The target is an archaeal ArnR1-like winged helix-turn-helix domain-containing protein, or possibly a single domain of one. The site addressed by the binder, a nanobody, runs across a helical surface and onto neighbouring strands and the loop between them.

Target sequence: MCGERGFLRRSRFEIIGEILSLATNGARKTSIVYRANLNFNVVNKYLNLLIQEGLISPAAGSTGKFKITKKGLEFLEAYKNLKTVAKNL

Starting nanobody: QVQLVESGGALVQPGGSLRLSCAASGRTLTRYDMRWYRQAPGKEREWVAYILWRILIPPYEDSVKGRFTISRDDARNTVYLQMNSLKPEDTAVYYCAAVRYSYKQETLYWGQGTQVTVSS

A model of the two together, with the target as the first chain:
């Protein structure tokens, strides 16, 4: 029964995929934190990275939400395809 | 609870520079995300730059990268937007915003805005 904590850790790409999926229709930072089971420090790091890479952006207008970009959707699709290949191995 | 006042907006020629300030009162900004937005006539308010809490390298909207720099001075409770190489397309009302996060809640505070006009 040892090591269950280790089985709960997600890879960097898994976390990115989860955040991008949550942001498909726009998401508040607090929603990302809660629904991805993360904390604010971790979410801040990922949001900063994803915004800099152009995969997510602040949503249009003044809502305070973050929304996946077209480039982010392409990344998410590529990740899902890669995950399908790995799943078969 | 926190009040934000922007300043530094002016009329400037293309290629010029301006520095906007966003002074906060009521609470310290130490654990706030800080943002600059702008709203051009007839357009929605759009983000320009973010300082996410505890992040050293802030993200910028693509059209302002390399020209604009957001910074914060927690000792003065102030956030700045340094704007260089200004273009007519940068003409807008610029708004400072602060976001406070708590468990499952977020509160967004806005300033009144400062007008930036870039024309020859």
């Amino acid at each position: 029964m040892c090591g269950e904590r280790g089985f709960l850790r997600r890879s960097r790409f898994e976390i990115i995929g989860e955040i991008l999926s949550l942001a498909t229709n726009g998401a508040r930072k607090t929603s990302i934190v809660y629904r991805a089971n993360l904390n604010f420090n971790v979410v801040n790091k990922y949001l900063n990275l994803l915004i800099q890479e152009g995969l997510i952006s602040p949503a249009a207008g003044s809502t305070g939400k973050f929304k996946i970009t077209k480039k982010g959707l392409e990344f998410l699709e590529a990740y899902k395809n890669l995950k399908t290949v790995a799943k078969n191995l | 609870q926190v009040q934000l006042v922007e300043s530094g907006g002016a009329l400037v020629q293309p290629g010029g520079s301006l520095r906007l300030s966003c002074a906060a009162s009521g609470r310290t900004l130490t654990r706030y995300d800080m943002r600059w937005y702008r709203q051009a006539p007839g357009k929605e308010r759009e983000w320009v730059a973010y300082i996410l809490w505890r992040i050293l390298i802030p993200p910028y909207e693509d059209s302002v990268k390399g020209r604009f720099t957001i910074s914060r001075d927690d000792a003065r409770n102030t956030v700045y937007l340094q704007m260089n190489s200004l273009k007519p397309e940068d003409t807008a009302v610029y708004y400072c915003a602060a976001v406070r996060y708590s468990y499952k809640q977020e509160t967004l505070y806005w300033g009144q805005g400062t007008q930036v006009t870039v024309s020859s």

Numbering is sequential along each chain and follows no antibody scheme. All structures and binding changes here are computational predictions, not experimental observations. Each design is made from, and compared with, the best so far, called the incumbent.

## Design 1: Tyr101 to Arg

The binder's Tyr101, in CDR3, packs against target Lys29, Thr30 and Phe40. How does mutating it to Arg affect the bound state?

Result: The bound state is predicted to be destabilised, and the starting design stays. The variant cannot be placed confidently on the target. A positive charge is probably unwelcome beside target Lys29, and Arg lacks a ring to lay against Phe40.

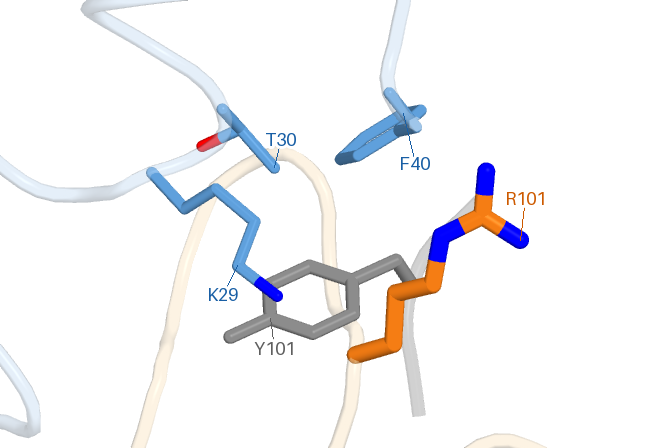
Tyr101 to Arg, with the old side chain in gray, the new one in orange, and target Lys29, Thr30 and Phe40 in blue. The close-ups each come from a single predicted structure, whose polar contacts are dashed; the text goes by what most predictions agree on, which may be fewer bonds.

## Design 2: Leu52 to Glu

In CDR2, Leu52 rests on Leu47 and Asn48 of a target helix. Is Glu here harmful or helpful to the complex?

Result: Harmful, by prediction, so Leu remains. No reliable pose emerges. The likely problem is the cost of pulling a carboxylate out of water to cover a nonpolar patch.

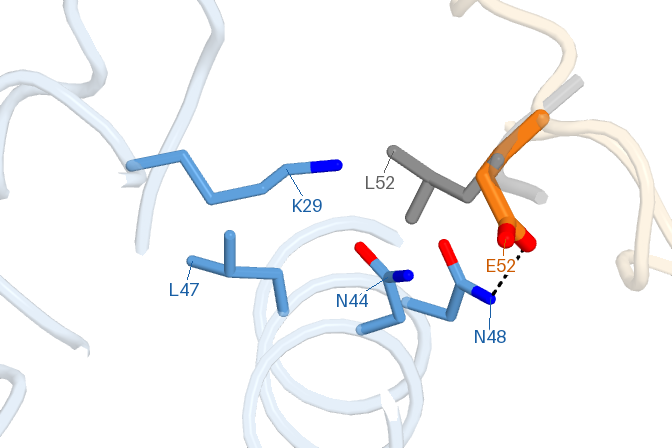
Leu52 to Glu, with target Lys29, Asn44, Leu47 and Asn48.

## Design 3: Glu106 to Tyr

Glu106 of CDR3 lies against target Arg28 and Thr30 and hydrogen-bonds to the latter. Might a Tyr variant bind more poorly?

Result: Yes, poorer binding is expected, and the incumbent stands. The variant's placement is uncertain, but Tyr removes a negative charge that plausibly suits both the target's arginine and its threonine hydroxyl.

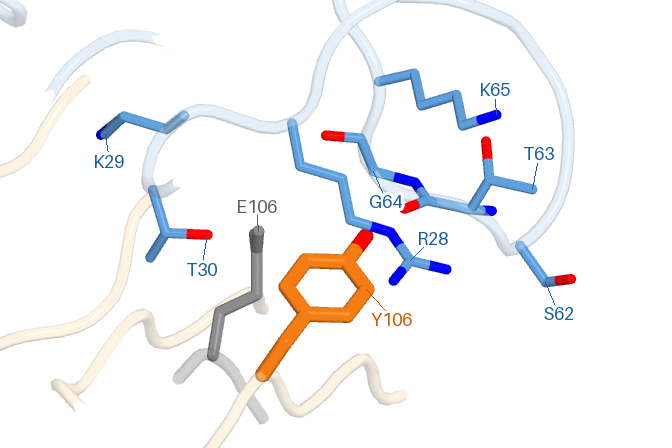
Glu106 to Tyr, with target Arg28 through Thr30 and Ser62 through Lys65.

## Design 4: Trp53 to Gly

Trp53, in CDR2, makes a backbone hydrogen bond to target Asn44. What does mutation to Gly do to the bound state?

Result: The modelled bound state is stabilised, and this design becomes the incumbent. Gly53 only grazes Asn44, so the contacts do not explain the gain. Glycine's backbone freedom may let the loop settle differently.

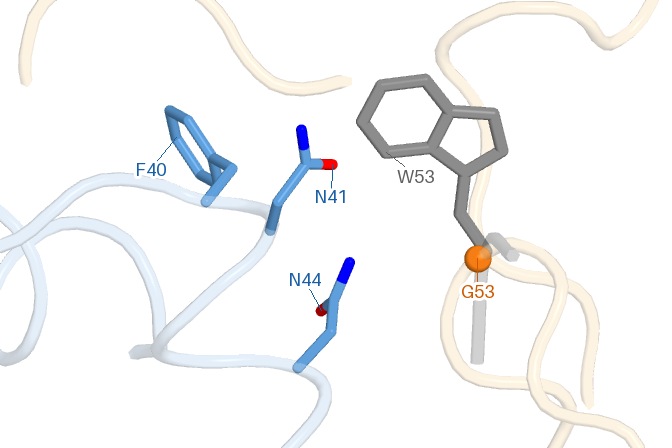
Trp53 to Gly, with target Phe40, Asn41 and Asn44.

## Design 5: Tyr101 to Trp

With Gly53 carried forward, binder Tyr101 still sits on target Lys29, Thr30 and Phe40. Does changing Tyr101 to Trp harm or help the complex?

Result: It is predicted to harm it, so Tyr stays. Trp touches the same residues, and binder Tyr50 and Pro59 gain packing on target Ile51 and Gln52, respectively. However, binder Lys104 leaves target Tyr34, and hydrogen bonds are lost from binder Glu44 to the target's Gly61 backbone and from binder Glu106 to Thr30. The larger ring seems to fit at its neighbours' expense.

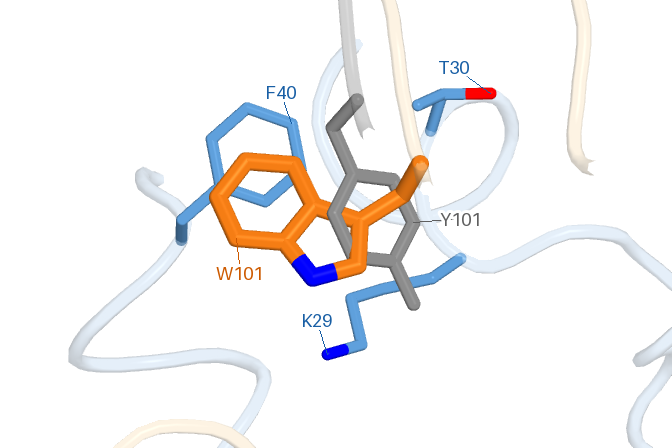
Tyr101 to Trp, with target Lys29, Thr30 and Phe40.

## Design 6: Glu106 to Trp

The incumbent's Glu106 contacts target Arg28 and Thr30, hydrogen-bonding to the Thr30 side chain and the backbone of Lys29 and Thr30. Would Trp here be expected to weaken binding?

Result: Yes, far poorer binding is predicted, and the mutation is dropped. There is no trustworthy pose to inspect, but a bulky indole is unlikely to replace a carboxylate as a hydrogen-bond acceptor.

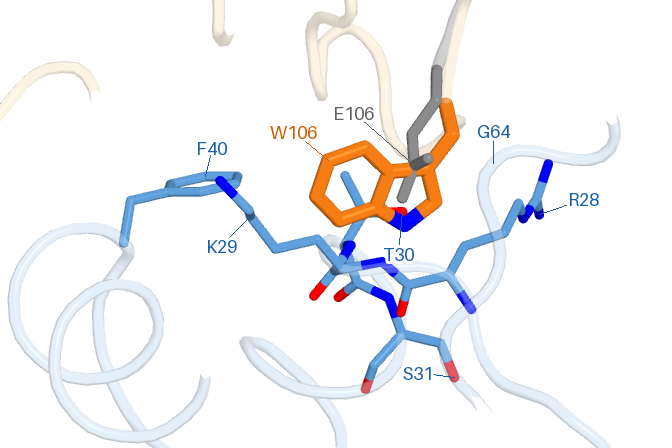
Glu106 to Trp, laid onto the earlier design's pose, with target Arg28 through Ser31, Phe40 and Gly64.

## Design 7: Tyr103 to Pro

Tyr103 in CDR3 leans on target Tyr34. How would you characterise the impact of Pro here on the bound state?

Result: The bound state is computed to be less stable, leaving the incumbent unchanged. Pro makes no lasting target contact, binder Lys104 loses its packing on Tyr34, and binder Glu44 loses its hydrogen bond to target Gly61. Besides removing an aromatic contact, proline may reshape the loop.

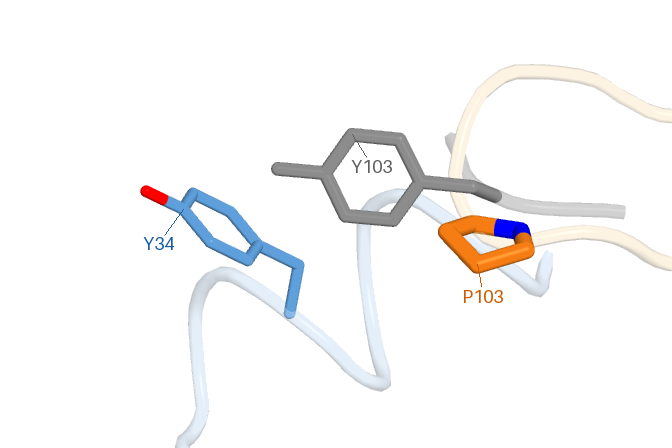
Tyr103 to Pro, with target Tyr34.

## Design 8: Pro59 to Thr

Pro59 of CDR2 sits against target Ile51. Is mutation to Thr harmful or helpful?

Result: Very harmful to the predicted complex, so Pro is kept. The variant has no dependable pose. Proline probably supplies both a nonpolar surface for Ile51 and a backbone restraint that the more polar, flexible Thr cannot match.

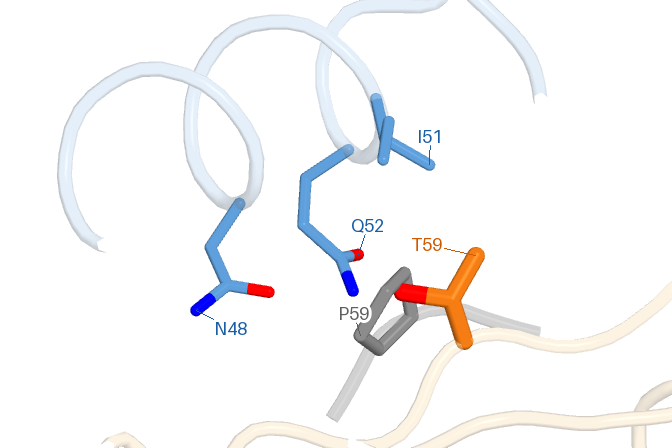
Pro59 to Thr, with target Asn48, Ile51 and Gln52.

## Design 9: Leu52 to Glu beside Gly53

Now next to Gly53, binder Leu52 touches target Asn44 as well as Leu47 and Asn48. Might Leu52 to Glu give poorer binding in this setting?

Result: Yes, much poorer binding is expected, and the incumbent holds. Again the pose is unresolved. With either neighbour, this position appears to need a nonpolar side chain against the target helix.

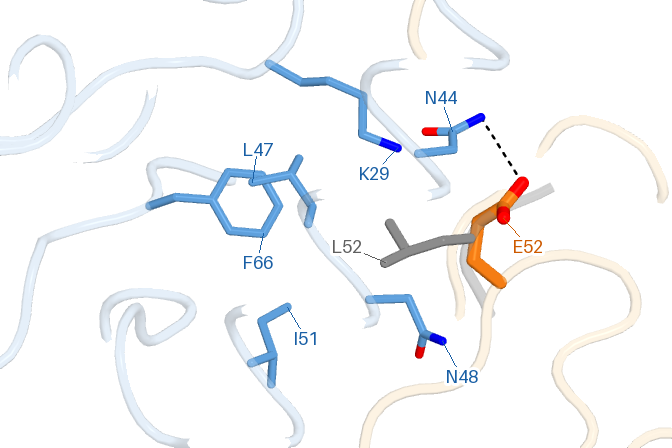
Leu52 to Glu, with target Lys29, Asn44, Leu47, Asn48, Ile51 and Phe66.

## Design 10: Gly53 to Tyr

The binder's Gly53 hardly reaches target Asn44. What is the effect of Tyr here on the bound state?

Result: Its predicted stability is essentially unaltered, so Gly stays. Tyr restores the backbone hydrogen bond to Asn44 with no clear benefit. Since this ring is tolerated, bulk alone seems an incomplete explanation for Trp ranking below Gly.

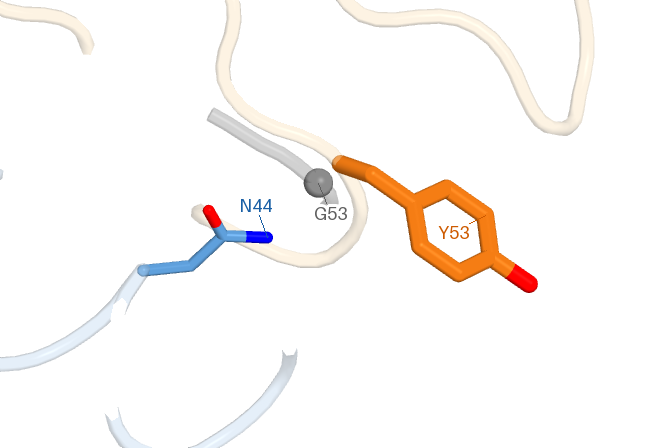
Gly53 to Tyr, with target Asn44.

## Design 11: Asp33 to Leu

Asp33, in CDR1, forms a salt bridge with target Lys29. Is the complex harmed or helped by Leu in its place?

Result: Severely harmed, according to the prediction, and Asp is retained. No convincing bound arrangement is found. Leu cannot form the salt bridge, which probably leaves the lysine's charge poorly compensated at the interface.

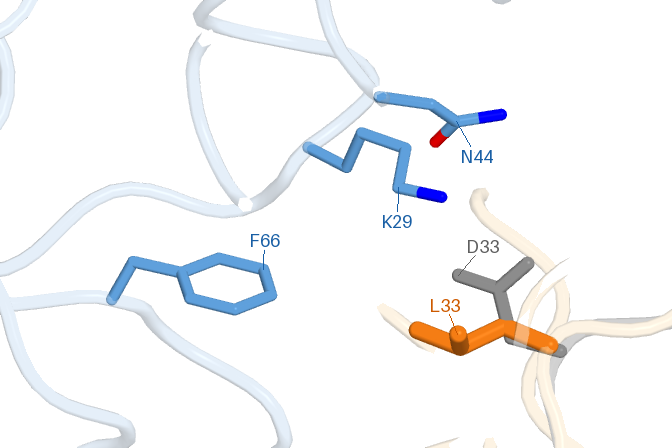
Asp33 to Leu, laid onto the earlier design's pose, with target Lys29, Asn44 and Phe66.

## Design 12: Ile57 to Gln

Ile57 of CDR2 hydrogen-bonds through its backbone to target Gln52. Should a Gln variant bind less well?

Result: No; predicted binding is similar, and the incumbent remains. The Gln57 backbone bonds to target Asn48 as well as Gln52. A contact made by the main chain may depend little on the side chain.

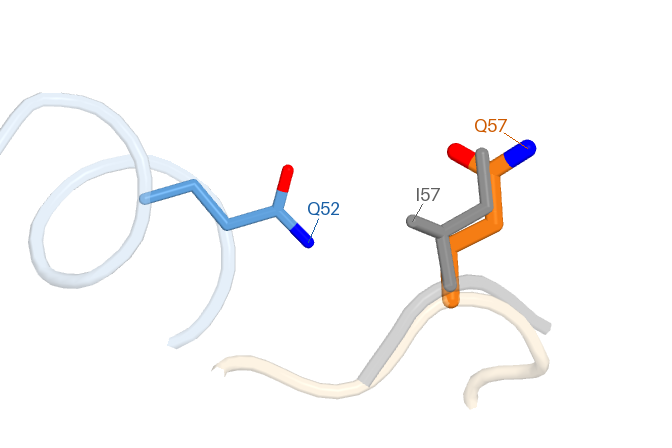
Ile57 to Gln, with target Gln52.

## Design 13: Tyr101 to Phe

The ring of binder Tyr101 meets target Lys29, Thr30 and Phe40. How does the bound state respond to Phe here?

Result: It is predicted to be stabilised, and Phe101 joins Gly53 in a new incumbent. Phe keeps the packing on Lys29 and Phe40, though not on Thr30 in this model. Taken with Arg and Trp, this suggests a preference for a modest nonpolar ring, with Tyr's hydroxyl perhaps costly to bury.

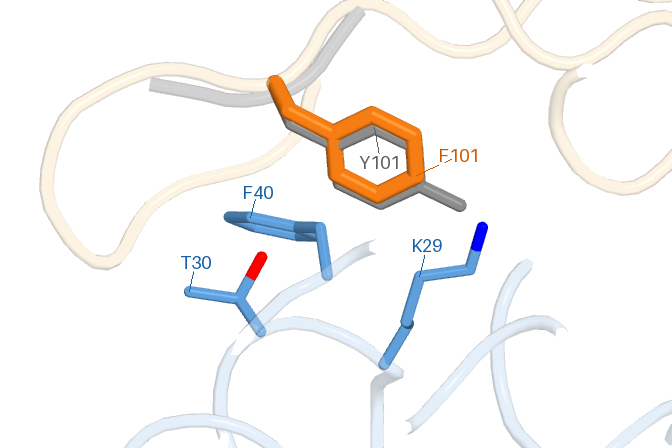
Tyr101 to Phe, with target Lys29, Thr30 and Phe40.

## Design 14: Ile57 to Val

In this incumbent, the Ile57 backbone hydrogen-bonds to target Asn48 and Gln52. Is shortening the side chain to Val harmful or helpful?

Result: Neither; the computed effect is roughly neutral, and Ile stays. Val keeps the backbone bond to Gln52 but not to Asn48. As with Gln, side-chain identity seems to matter little here.

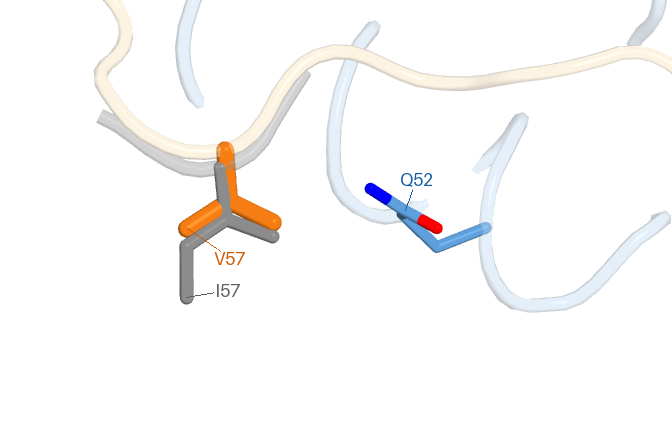
Ile57 to Val, with target Gln52.

## Design 15: Lys104 to Thr

Lys104, in CDR3, lies against target Tyr34. Might the Thr variant bind the target more weakly?

Result: Yes, far weaker binding is expected, so Lys is kept. Thr loses Tyr34 and merely brushes target Thr30. Lysine's long chain probably reaches an aromatic surface that a short, branched residue cannot.

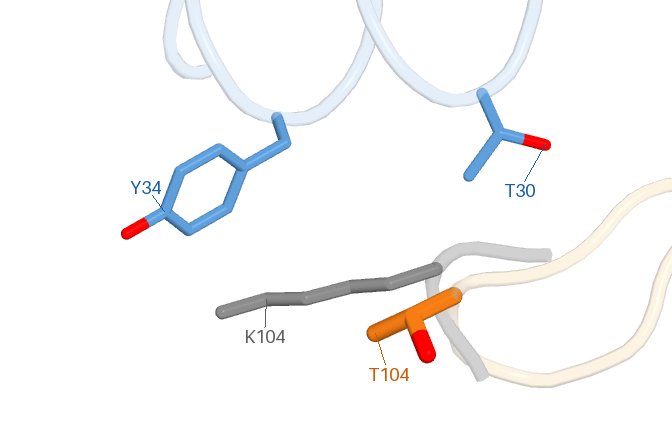
Lys104 to Thr, with target Thr30 and Tyr34.

## Design 16: Gly53 to Gln

Binder Gly53 still makes only glancing contact with target Asn44. What impact does Gln here have on the bound state?

Result: The modelled bound state is strongly destabilised, and Gly remains. Gln also scarcely meets Asn44, while binder Leu52 loses its packing on that residue and binder Ile57 its backbone bond to target Gln52. This suggests a disturbance along CDR2, though why Gln is so much less acceptable than Tyr is unclear.

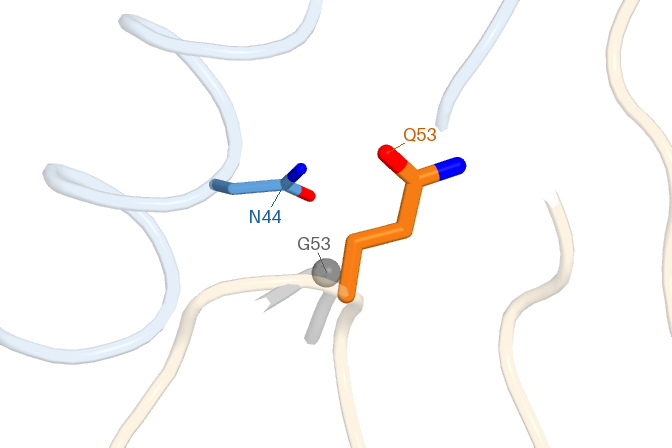
Gly53 to Gln, with target Asn44.

## Design 17: Arg35 to Ser

Arg35 of CDR1 lightly touches target Gly64 and Phe66. Does mutating it to Ser harm or help the complex?

Result: It is predicted to help greatly, and this design becomes the incumbent. Ser itself only skims target Thr63, but the binder's framework gains contacts: Tyr37 packs against target Ser62 and hydrogen-bonds to its backbone, and Trp47 hydrogen-bonds to target Ser57. Removing a long, charged side chain likely lets the target's loop settle against the framework.

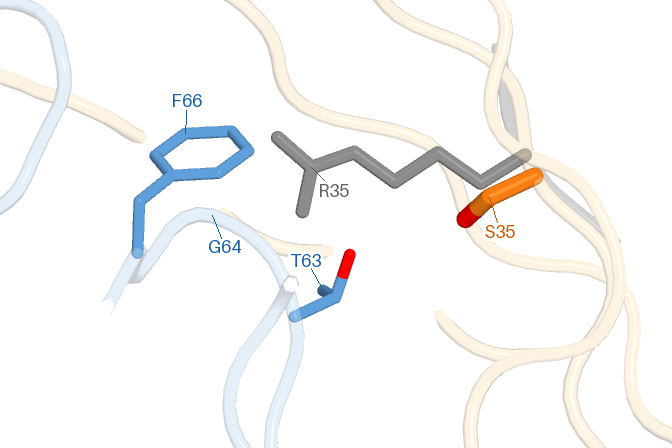
Arg35 to Ser, with target Thr63, Gly64 and Phe66.

## Which design ranks best overall?

Design 17 does, combining Arg35 to Ser, Trp53 to Gly and Tyr101 to Phe. It is predicted to bind far better than the start, and its interface is modelled with confidence.

Final nanobody: QVQLVESGGALVQPGGSLRLSCAASGRTLTRYDMSWYRQAPGKEREWVAYILGRILIPPYEDSVKGRFTISRDDARNTVYLQMNSLKPEDTAVYYCAAVRFSYKQETLYWGQGTQVTVSS

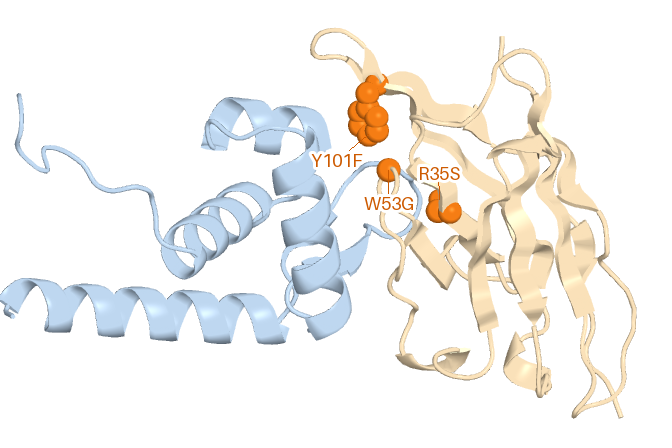
The whole final complex, with the target in pale blue, the binder in pale orange and the side chains that differ from the start as orange spheres.

## What does this target want from a binder?

Around target Arg28, Lys29 and Thr30, the predictions favor acidic residues together with a plain aromatic ring. In the final model, binder Asp33 pairs with Lys29, Glu106 forms a salt bridge with Arg28 and hydrogen-bonds to Thr30, and Phe101 covers Lys29, Thr30 and Phe40. Near target Tyr34, they favor keeping the binder's aromatic Tyr103 and long Lys104.

Along the helix bearing target Leu47 and Ile51, the preference is for nonpolar packing by binder Leu52 and Pro59. Binder position 57 works through its backbone and accepts Ile, Val or Gln, while position 53 does best with Gly or Tyr. Beside the target's loop from Gly61 to Gly64, a small Ser at binder position 35 is favored, apparently making room for framework Tyr37 and Trp47 to engage more fully.

The predictions argue against trading either acid for a hydrophobic or aromatic residue, and against Glu at binder position 52, Trp or Gln at 53, Thr at 59 or 104, Arg or Trp at 101, Pro at 103 and Arg at 35.